# Side-chain changes in an antibody Fv against a Toprim domain-containing protein

The target is a Toprim domain-containing protein from unclassified Theionarchaea.

Target sequence: MKENVLTLIESLKKEESAIILVEGQRDVVALRKLGINHDIKKISGKRVFDDLSFLKGKNVIILTDFDRNGRALFKRIRNELEVMGFSPNVYYWQQLKNATKGQIKGIEELSQFSE

Starting Fv, numbered sequentially along each chain: VH: EVKLVESGGGLVKLGGSLKLSCAASGFTFSEYGMSWVRQTPEKRLELVAAIYRSGSTTYYPDTVKGLFTISRDNAKNTLYLQMSRLKSEDTALYYCTRLPGNGYDPRANPYWGQGTSVTVSS VL: DIVLTQSTSSLSASLGDRVTITCRASQDLFKHLSWYQQRPDGTVKLLIYYASRLQSGVPSRFSGSGSGTDYSLTITNLEQEDIATYFCQQYLNPFHPTFGGGTKLEIK

Folding the sequences together gives this model.
């Protein structure tokens, strides 16, 4: 588990033009502890943002929690972005969810692998 | 009109080296990622290497990591693949292909070259 | 690695027929699946991306469908120019793709 998670984090660090969408500030802190330096935006309320212009030309990566609420939010945000013409990058959410196999419920908990 | 033209293939001995080139035209080369995809004699397609538009970020599958090097010269609109320590399983038709440059273009590989053939013999 | 399985390696059909080629993935692709046509001369063209979206310049007799792990390419009203090998590709990360084994279509 730890090696698979760290391999995915190293790949994520190497992405170019990335912007990461997360649920809250604790997720931002966790990703920064892991060495992720991309732009990170917090998802607010029922939709991503009123103005999506900041996403143009970006590799938009969704990283919500893996529990029931996080999976529901992932589906909603992906659908909203697709309606607006974006093709969000779902690779890291899918692979991190699989690598942790339900033992980790949220992005915040990934910081335990920063050691 | 988008055009990708591979060159530099040929017959090479086991353990040898070869450098492939791909000349790109008809689009702004520096705005897109690029990759090499090969087709084996068994007709399987597999990624060999990928490079982001800046040239500073690359990806290799484990089969060629440390043996092949992808690079690009954005001023010359050219993609390269340096192959080293060639093995018989590296015999293939090597395609140059374009990757997306931005986050809302869902077309994985919309343009491919004709390929250049590499044969590794003992 | 994400494994793609095209269960039929070769398919024979008549002009005007309707054929369906399948691709099954080892995990959910969230519709990040594309179809390519490789003609006998080696020319490769994108047909379908994002499971069901038709690439510009591709005839409407080609269509794609599917979600999750199960995807298909349908060709209606087969024409002589459709003699080719068809490959599926997953591109959850476009820089880390894998391909199906291909399905060779012959017209009898």
């Amino acid at each position: 588990m730890k090696e698979n998670v760290l391999t995915l984090i190293e790949s994520l660090k190497k992405e170019e033009s990335a912007i990461i969408l997360v649920e809250g500030q604790r997720d931002v802190v966790a990703l920064r502890k892991l060495g992720i330096n991309h732009d990170i935006k917090k998802i607010s309320g029922k939709r991503v943002f009123d103005d999506l212009s900041f996403l143009k030309g970006k590799n938009v990566i969704i990283l919500t929690d893996f529990d029931r609420n996080g999976r529901a939010l992932f589906k909603r945000i992906r659908n909203e972005l697709e309606v607006m013409g974006f093709s969000p990058n779902v690779y890291y959410w899918q692979q991190l969810k699989n690598a942790t196999k339900g033992q980790i419920k949220g992005i915040e908990e990934l910081s335990q692998f920063s050691e | 009109e988008v055009k990708l033209v591979e060159s530099g293939g040929g017959l090479v001995k086991l353990g040898g080296s070869l450098k492939l080139s791909c000349a790109a035209s008809g689009f702004t080369f520096s705005e897109y990622g690029m990759s090499w995809v090969r087709q084996t004699p068994e007709k399987r397609l597999e990624l060999v290497a990928a490079i982001y538009r800046s040239g500073s970020t690359t990806y290799y599958p484990d089969t060629v990591k440390g043996l092949f090097t992808i690079s690009r010269d954005n001023a010359k609109n050219t993609l390269y693949l340096q192959m080293s320590r060639l093995k018989s399983e590296d015999t293939a038709l090597y395609y140059c292909t374009r990757l997306p440059g931005n986050g809302y273009d869902p077309r994985a590989n919309p343009y491919w070259g004709q390929g250049t053939s590499v044969t590794v013999s003992s | 690695d994400i494994v793609l399985t095209q269960s039929t390696s070769s398919l024979s059909a008549s002009l005007g027929d309707r054929v369906t080629i399948t691709c099954r993935a080892s995990q959910d692709l969230f519709k990040h699946l594309s179809w390519y046509q490789q003609r006998p001369d080696g020319t490769v063209k994108l047909l379908i991306y994002y499971a069901s979206r038709l690439q510009s310049g591709v005839p409407s007799r080609f269509s794609g469908s599917g979600s999750g792990t199960d995807y298909s390419l349908t060709i209606t009203n087969l024409e002589q120019e459709d003699i080719a090998t068809y490959f599926c590709q997953q591109y959850l990360n476009p820089f880390h793709p894998t391909f199906g084994g291909g399905t060779k279509l012959e017209i009898k």

All structures and effects are computed, not measured, and come from comparing predicted interfaces.

## VL N93M

VL N93, in CDR-L3, hydrogen-bonds to target E15 and rests against Y91. Introducing N93M is predicted to impair binding severely. No reliable pose emerges, perhaps because methionine cannot replace the amide's hydrogen bond to the glutamate.

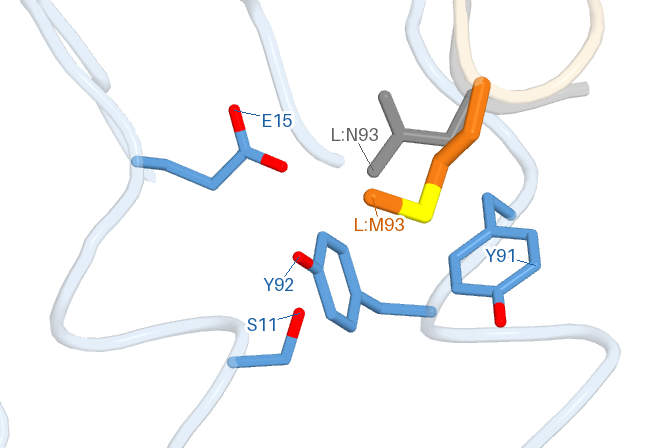
VL N93M near target S11, E15, Y91 and Y92, with the old side chain gray, the new one orange and target residues blue. These views use one predicted model apiece and draw its polar contacts as dashes; the text goes by what most predictions agree on, which may be fewer bonds.

## VL L92F

Neighbouring VL L92 lies against target V90 and Y91. The predicted affinity of the L92F variant comes out far behind that of the starting design. Phenylalanine keeps both contacts and reaches target Q94, but the pattern shifts elsewhere: VH T57 loses its hydrogen bonds to target K14 and E16, while VH R53 gains a salt bridge to E16. The rigid ring may fit only by displacing the Fv.

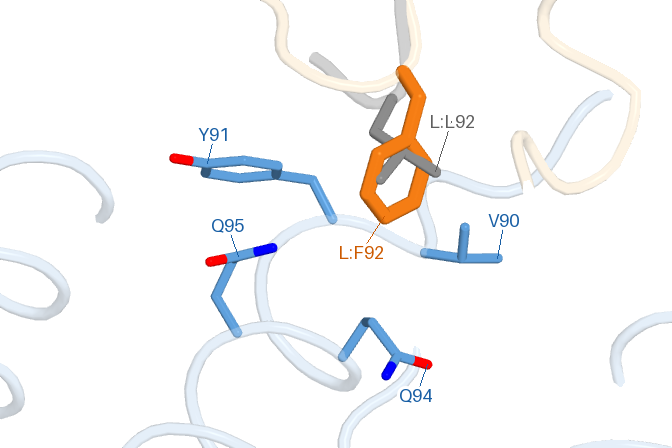
VL L92F beside target V90, Y91, Q94 and Q95.

## VH G103P

VH G103, in CDR-H3, shares a backbone hydrogen bond with target K58. In predicted binding, G103P is a step backward. Proline touches target K58 and N59, but that bond disappears, as does the contact between VH N102 and target G57. Its constrained backbone, which lacks an amide hydrogen, probably suits this loop poorly.

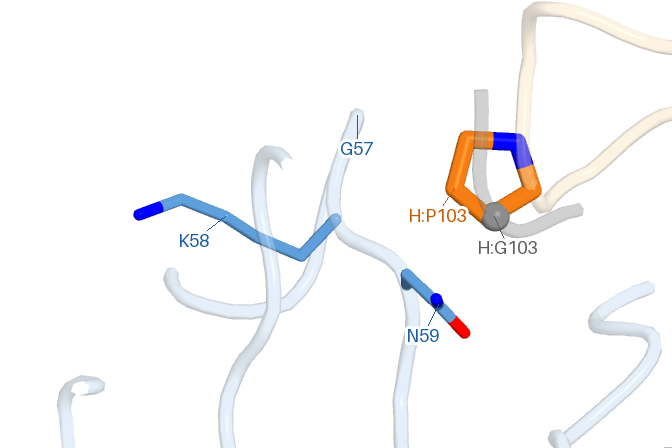
VH G103P beside target G57, K58 and N59.

## VH P106N / VL Q27R

VH P106 only grazes target S87, whereas VL Q27, in CDR-L1, hydrogen-bonds to target Q94, Q95 and N98. Modelled binding of the double variant is much weaker than that of the best design so far. The complex cannot be placed with confidence. A looser CDR-H3 or a disrupted amide network could each be responsible.

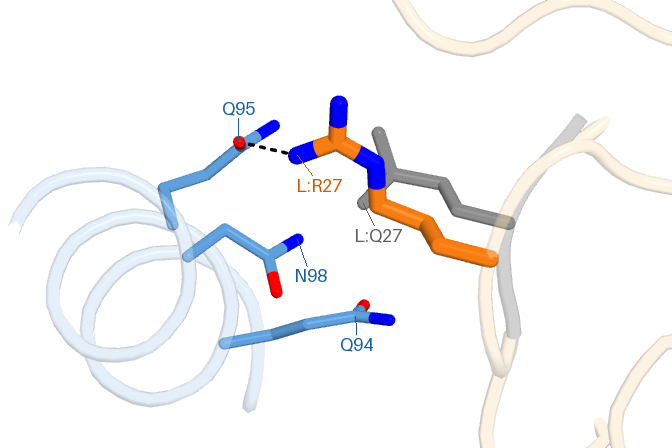
VL Q27R near target Q94, Q95 and N98.

## VH Y52E

VH Y52, in CDR-H2, hydrogen-bonds to target E15 and lies against both E15 and E16. The expected effect of Y52E on affinity is strongly detrimental. No dependable pose is found, plausibly because the change removes the ring and sets a negative charge beside two glutamates.

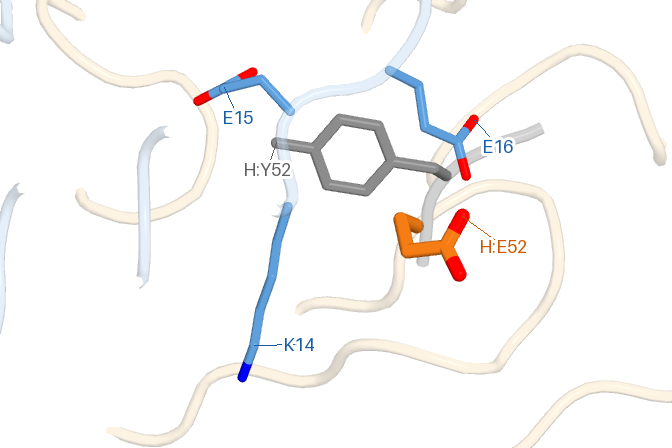
VH Y52E near target K14, E15 and E16.

## VH Y52R / VL N93Y

These changes replace both hydrogen-bond partners of target E15, which also touch target E16 (VH Y52) and Y91 (VL N93). Together they are predicted to impair binding greatly. The pose is uncertain, suggesting that the arrangement around E15 matters, although neither change can be blamed individually.

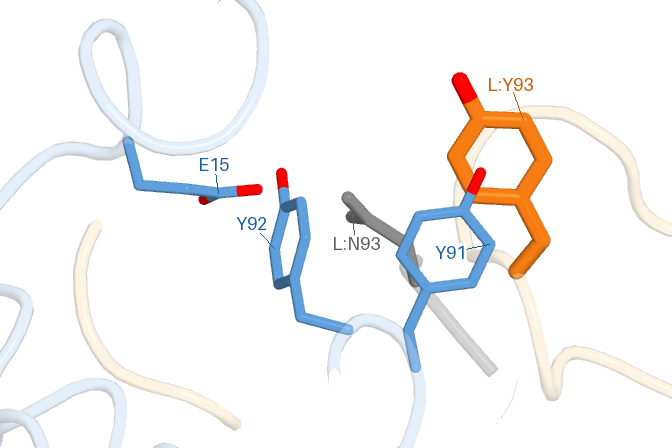
VL N93Y near target E15, Y91 and Y92.

## VH N102H / VL Q27Y

VH N102 touches target G57, and VL Q27 bonds to target Q94, Q95 and N98. Against the best design so far, the computed affinity of this variant falls far behind. Histidine keeps the G57 contact, while tyrosine merely leans on N98. The lost hydrogen bonds are the likelier cause, though the pairing leaves this unproven.

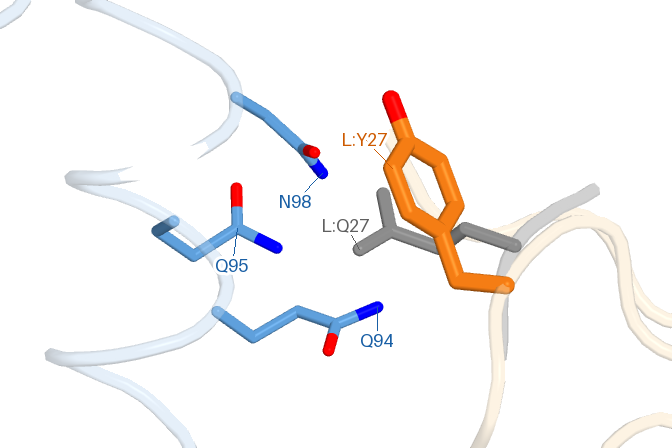
VL Q27Y beside target Q94, Q95 and N98.

## VH N102Y

Here VH N102, with its contact to target G57, changes alone. In predicted binding, N102Y is an improvement, and it is carried forward. Tyrosine spans target S17, G57 and K58, probably because its broad ring covers loop surface beyond the reach of asparagine.

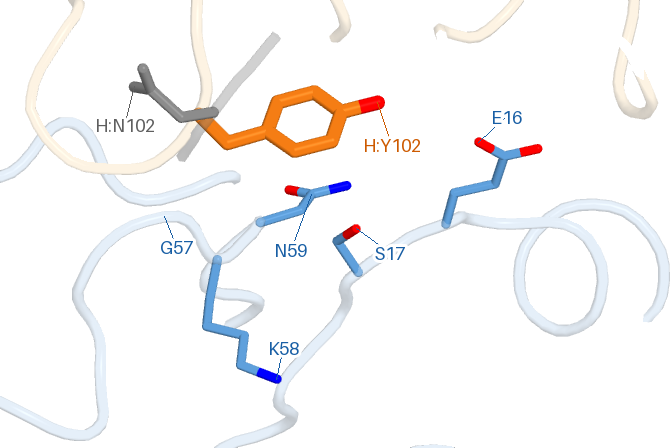
VH N102Y beside target E16, S17, G57, K58 and N59.

## VL F95W

VL F95, in CDR-L3, has no lasting contact with the target. The F95W variant is predicted to bind much more weakly than the best design so far. Tryptophan only brushes target E15, so the contacts do not explain the loss.

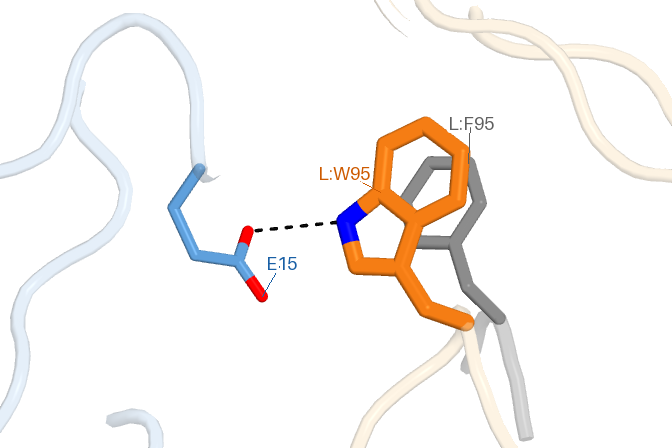
VL F95W near target E15.

## VH Y102N / VL N93Y

VH Y102, which covers target S17, G57 and K58, reverts to asparagine, and tyrosine replaces VL N93, the partner of target E15 and Y91. The computed effect on affinity is highly detrimental. The Fv docks differently, with VH N102 at target V90 and Y91, and VL Y93 at target K56, G85 and F86. Removing two anchors together may leave the earlier pose unsupported.

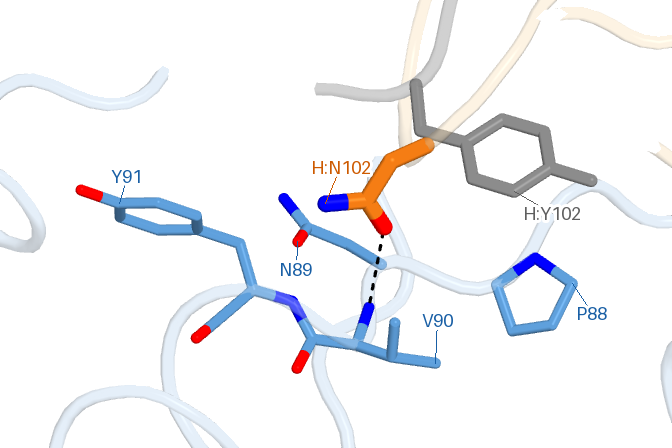
VH Y102N near target P88, N89, V90 and Y91, with the old binder laid onto the new pose.

## VH A108E / VL L92M

VH A108 makes no persistent target contact, while VL L92 rests on target V90 and Y91. The two changes together are predicted to improve binding, and both are retained.

VL M92 touches target V90, Y91 and Q94 and forms backbone hydrogen bonds with the first two. VL F30 and H32 also gain contacts, although CDR-H3 gives up some around target G85 to S87. Flexible methionine may settle where phenylalanine could not. VH E108 stays clear of the target, but an indirect contribution cannot be excluded.

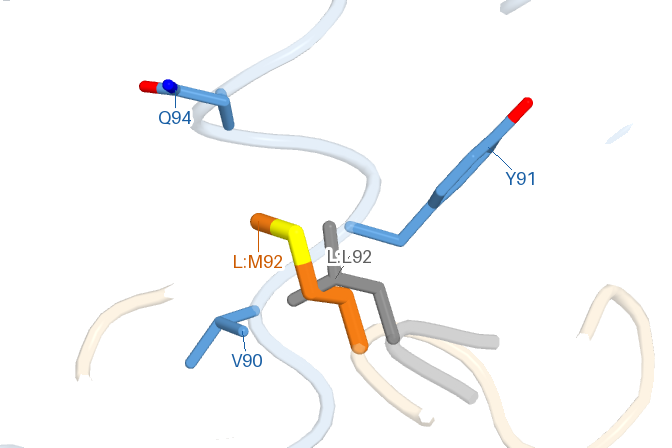
VL L92M beside target V90, Y91 and Q94.

## VH Y52R

VH Y52, still bonded to target E15 and lying against E15 and E16, now becomes arginine on its own. Predicted affinity comes out far behind that of the best design so far. Arginine does form a salt bridge with E15, while VH T57 loses hold of target E16. Since both charges fare badly here, the shape of tyrosine seems to matter more than charge pairing.

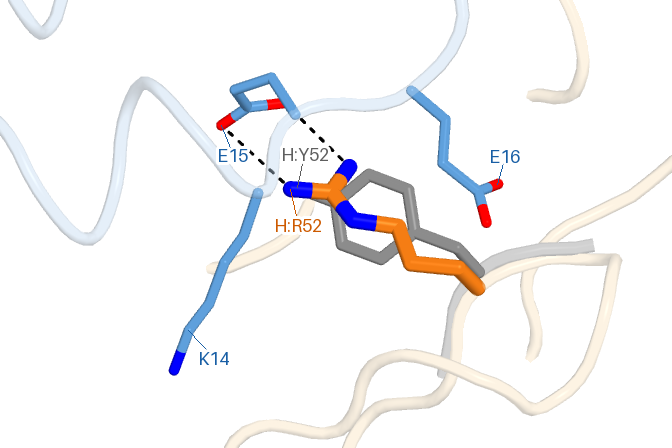
VH Y52R beside target K14, E15 and E16.

## VL F95W with VH E108 and VL M92 present

VL F95 still lacks a regular target contact in this background. In modelled binding, F95W is a large step backward. Tryptophan makes no sustained contact either, and target E16 trades its contacts with VH T57 for a bond to the VH R53 backbone. The larger ring may disturb packing within the Fv, though the contacts cannot establish this.

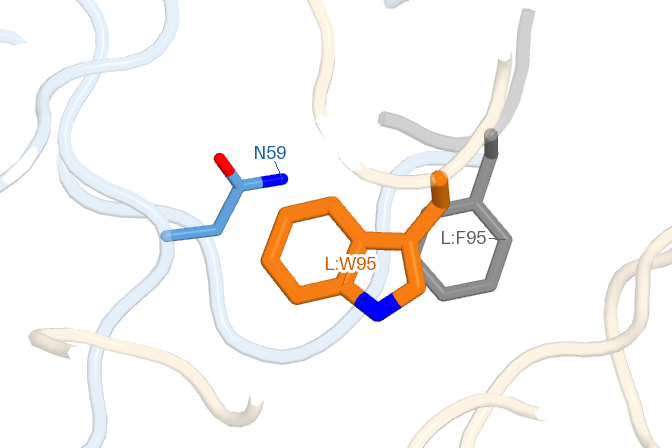
VL F95W shown with target N59.

## VL H32K

VL H32, in CDR-L1, touches target R78 and V90 and hydrogen-bonds to the backbone of P88. Predicted binding of the H32K variant is stronger, making it the best design so far. Lysine keeps the P88 and V90 contacts and adds a salt bridge to target E82 and a hydrogen bond to S87. Its reach and positive charge apparently outweigh the hydrogen bonds that VL F30 and Y50 lose to target R78.

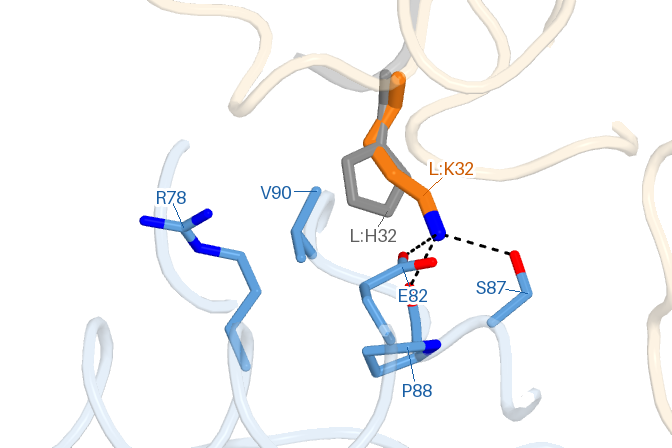
VL H32K among target R78, E82, S87, P88 and V90.

## VH P106Y

VH P106 makes only glancing contact with target S87. The expected effect of P106Y on affinity is detrimental. Tyrosine sits against S87, but neighbouring CDR-H3 contacts rearrange and VL R53 loses its bond to the backbone of target E82. Proline may be more useful for shaping the loop than a larger residue is for adding contact.

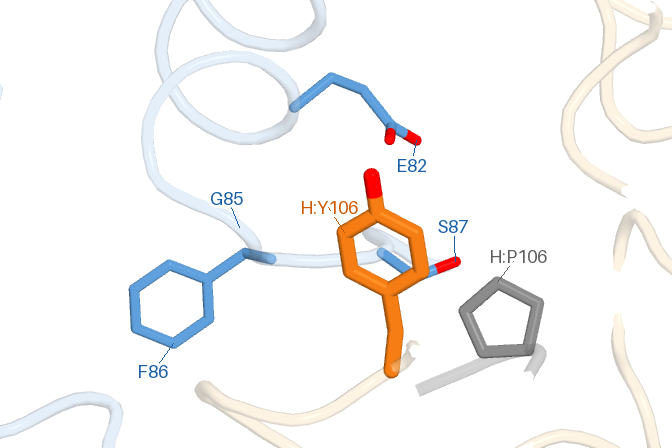
VH P106Y near target E82, G85, F86 and S87, with the old binder laid onto the new pose.

## VH T57Q

VH T57, in CDR-H2, touches target K14 and hydrogen-bonds to E16. Introducing T57Q is predicted to leave binding about the same, and the change is not kept. Glutamine retains the K14 contact but loses the bond to E16, which gains one from the VH R53 backbone. The threonine bond thus appears replaceable, so its loss alone is unlikely to explain the earlier setbacks.

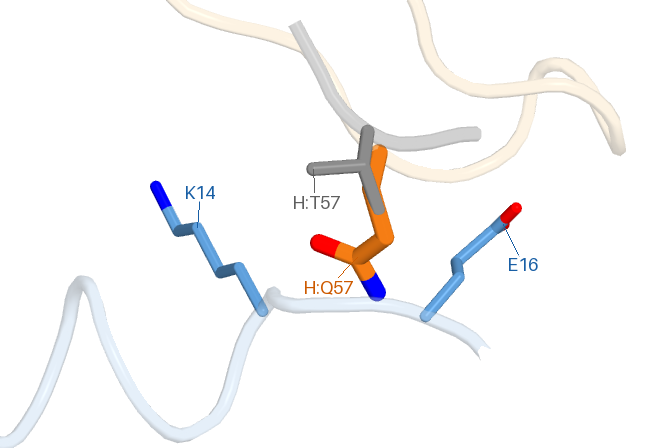
VH T57Q beside target K14 and E16.

## VH S54K / VL M92E

VH S54 hydrogen-bonds to target E16, while VL M92 lies against target V90, Y91 and Q94 and bonds to the V90 backbone. The predicted affinity of this variant comes out far behind that of the best design so far. No trustworthy pose is obtained. Glutamate may be costly to bury against a largely nonpolar patch, and lysine may be too long for the serine's place, but the two effects cannot be separated.

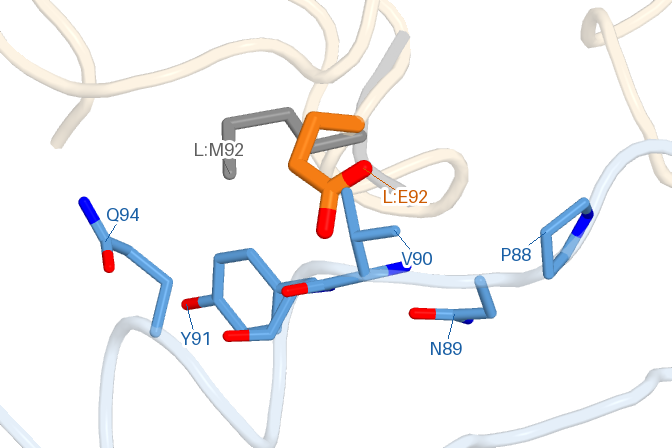
VL M92E near target P88, N89, V90, Y91 and Q94, with the variant laid onto the earlier design's pose.

## The resulting design and the target's preferences

The best design overall carries VH N102Y/A108E and VL H32K/L92M. Its interface is modelled with confidence, and it is predicted to bind far better than the starting Fv.

Final sequence: VH: EVKLVESGGGLVKLGGSLKLSCAASGFTFSEYGMSWVRQTPEKRLELVAAIYRSGSTTYYPDTVKGLFTISRDNAKNTLYLQMSRLKSEDTALYYCTRLPGYGYDPRENPYWGQGTSVTVSS VL: DIVLTQSTSSLSASLGDRVTITCRASQDLFKKLSWYQQRPDGTVKLLIYYASRLQSGVPSRFSGSGSGTDYSLTITNLEQEDIATYFCQQYMNPFHPTFGGGTKLEIK

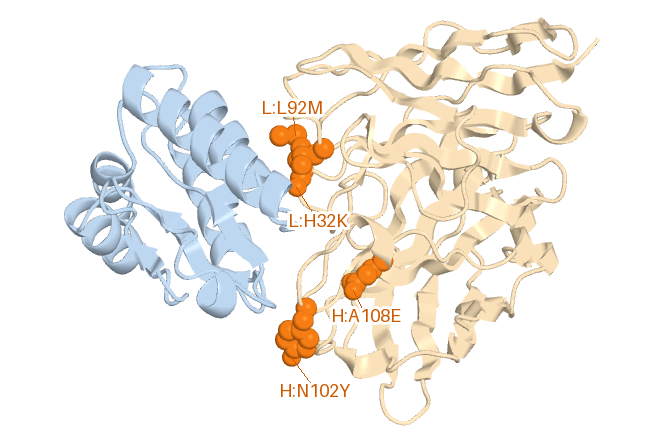
The final complex, with the target pale blue, the binder pale orange and side chains that differ from the start as orange spheres.

At the target's acidic E15–E16 loop, the predictions favor neutral hydrogen-bonding partners: tyrosine at VH 52, asparagine at VL 93 and, less certainly, serine at VH 54. VH 57 accepts threonine or glutamine. Near target G57, they favor tyrosine at VH 102, with glycine at VH 103 and proline at VH 106 preserved.

Across the target's helical surface, they favor lysine at VL 32 to pair with E82, and glutamine at VL 27 facing Q94 and Q95. A flexible nonpolar side chain at VL 92 appears to suit target V90 and Y91, although methionine was tested only alongside VH A108E. VL F30, never varied, covers target F74, R78, V90, W93 and Q94.

The predictions disfavor either charge at VH 52, proline at VH 103, and added aromatic bulk at VL 92, VL 95 or VH 106. A new contact, even a salt bridge, appears to help only when the surrounding fit survives it.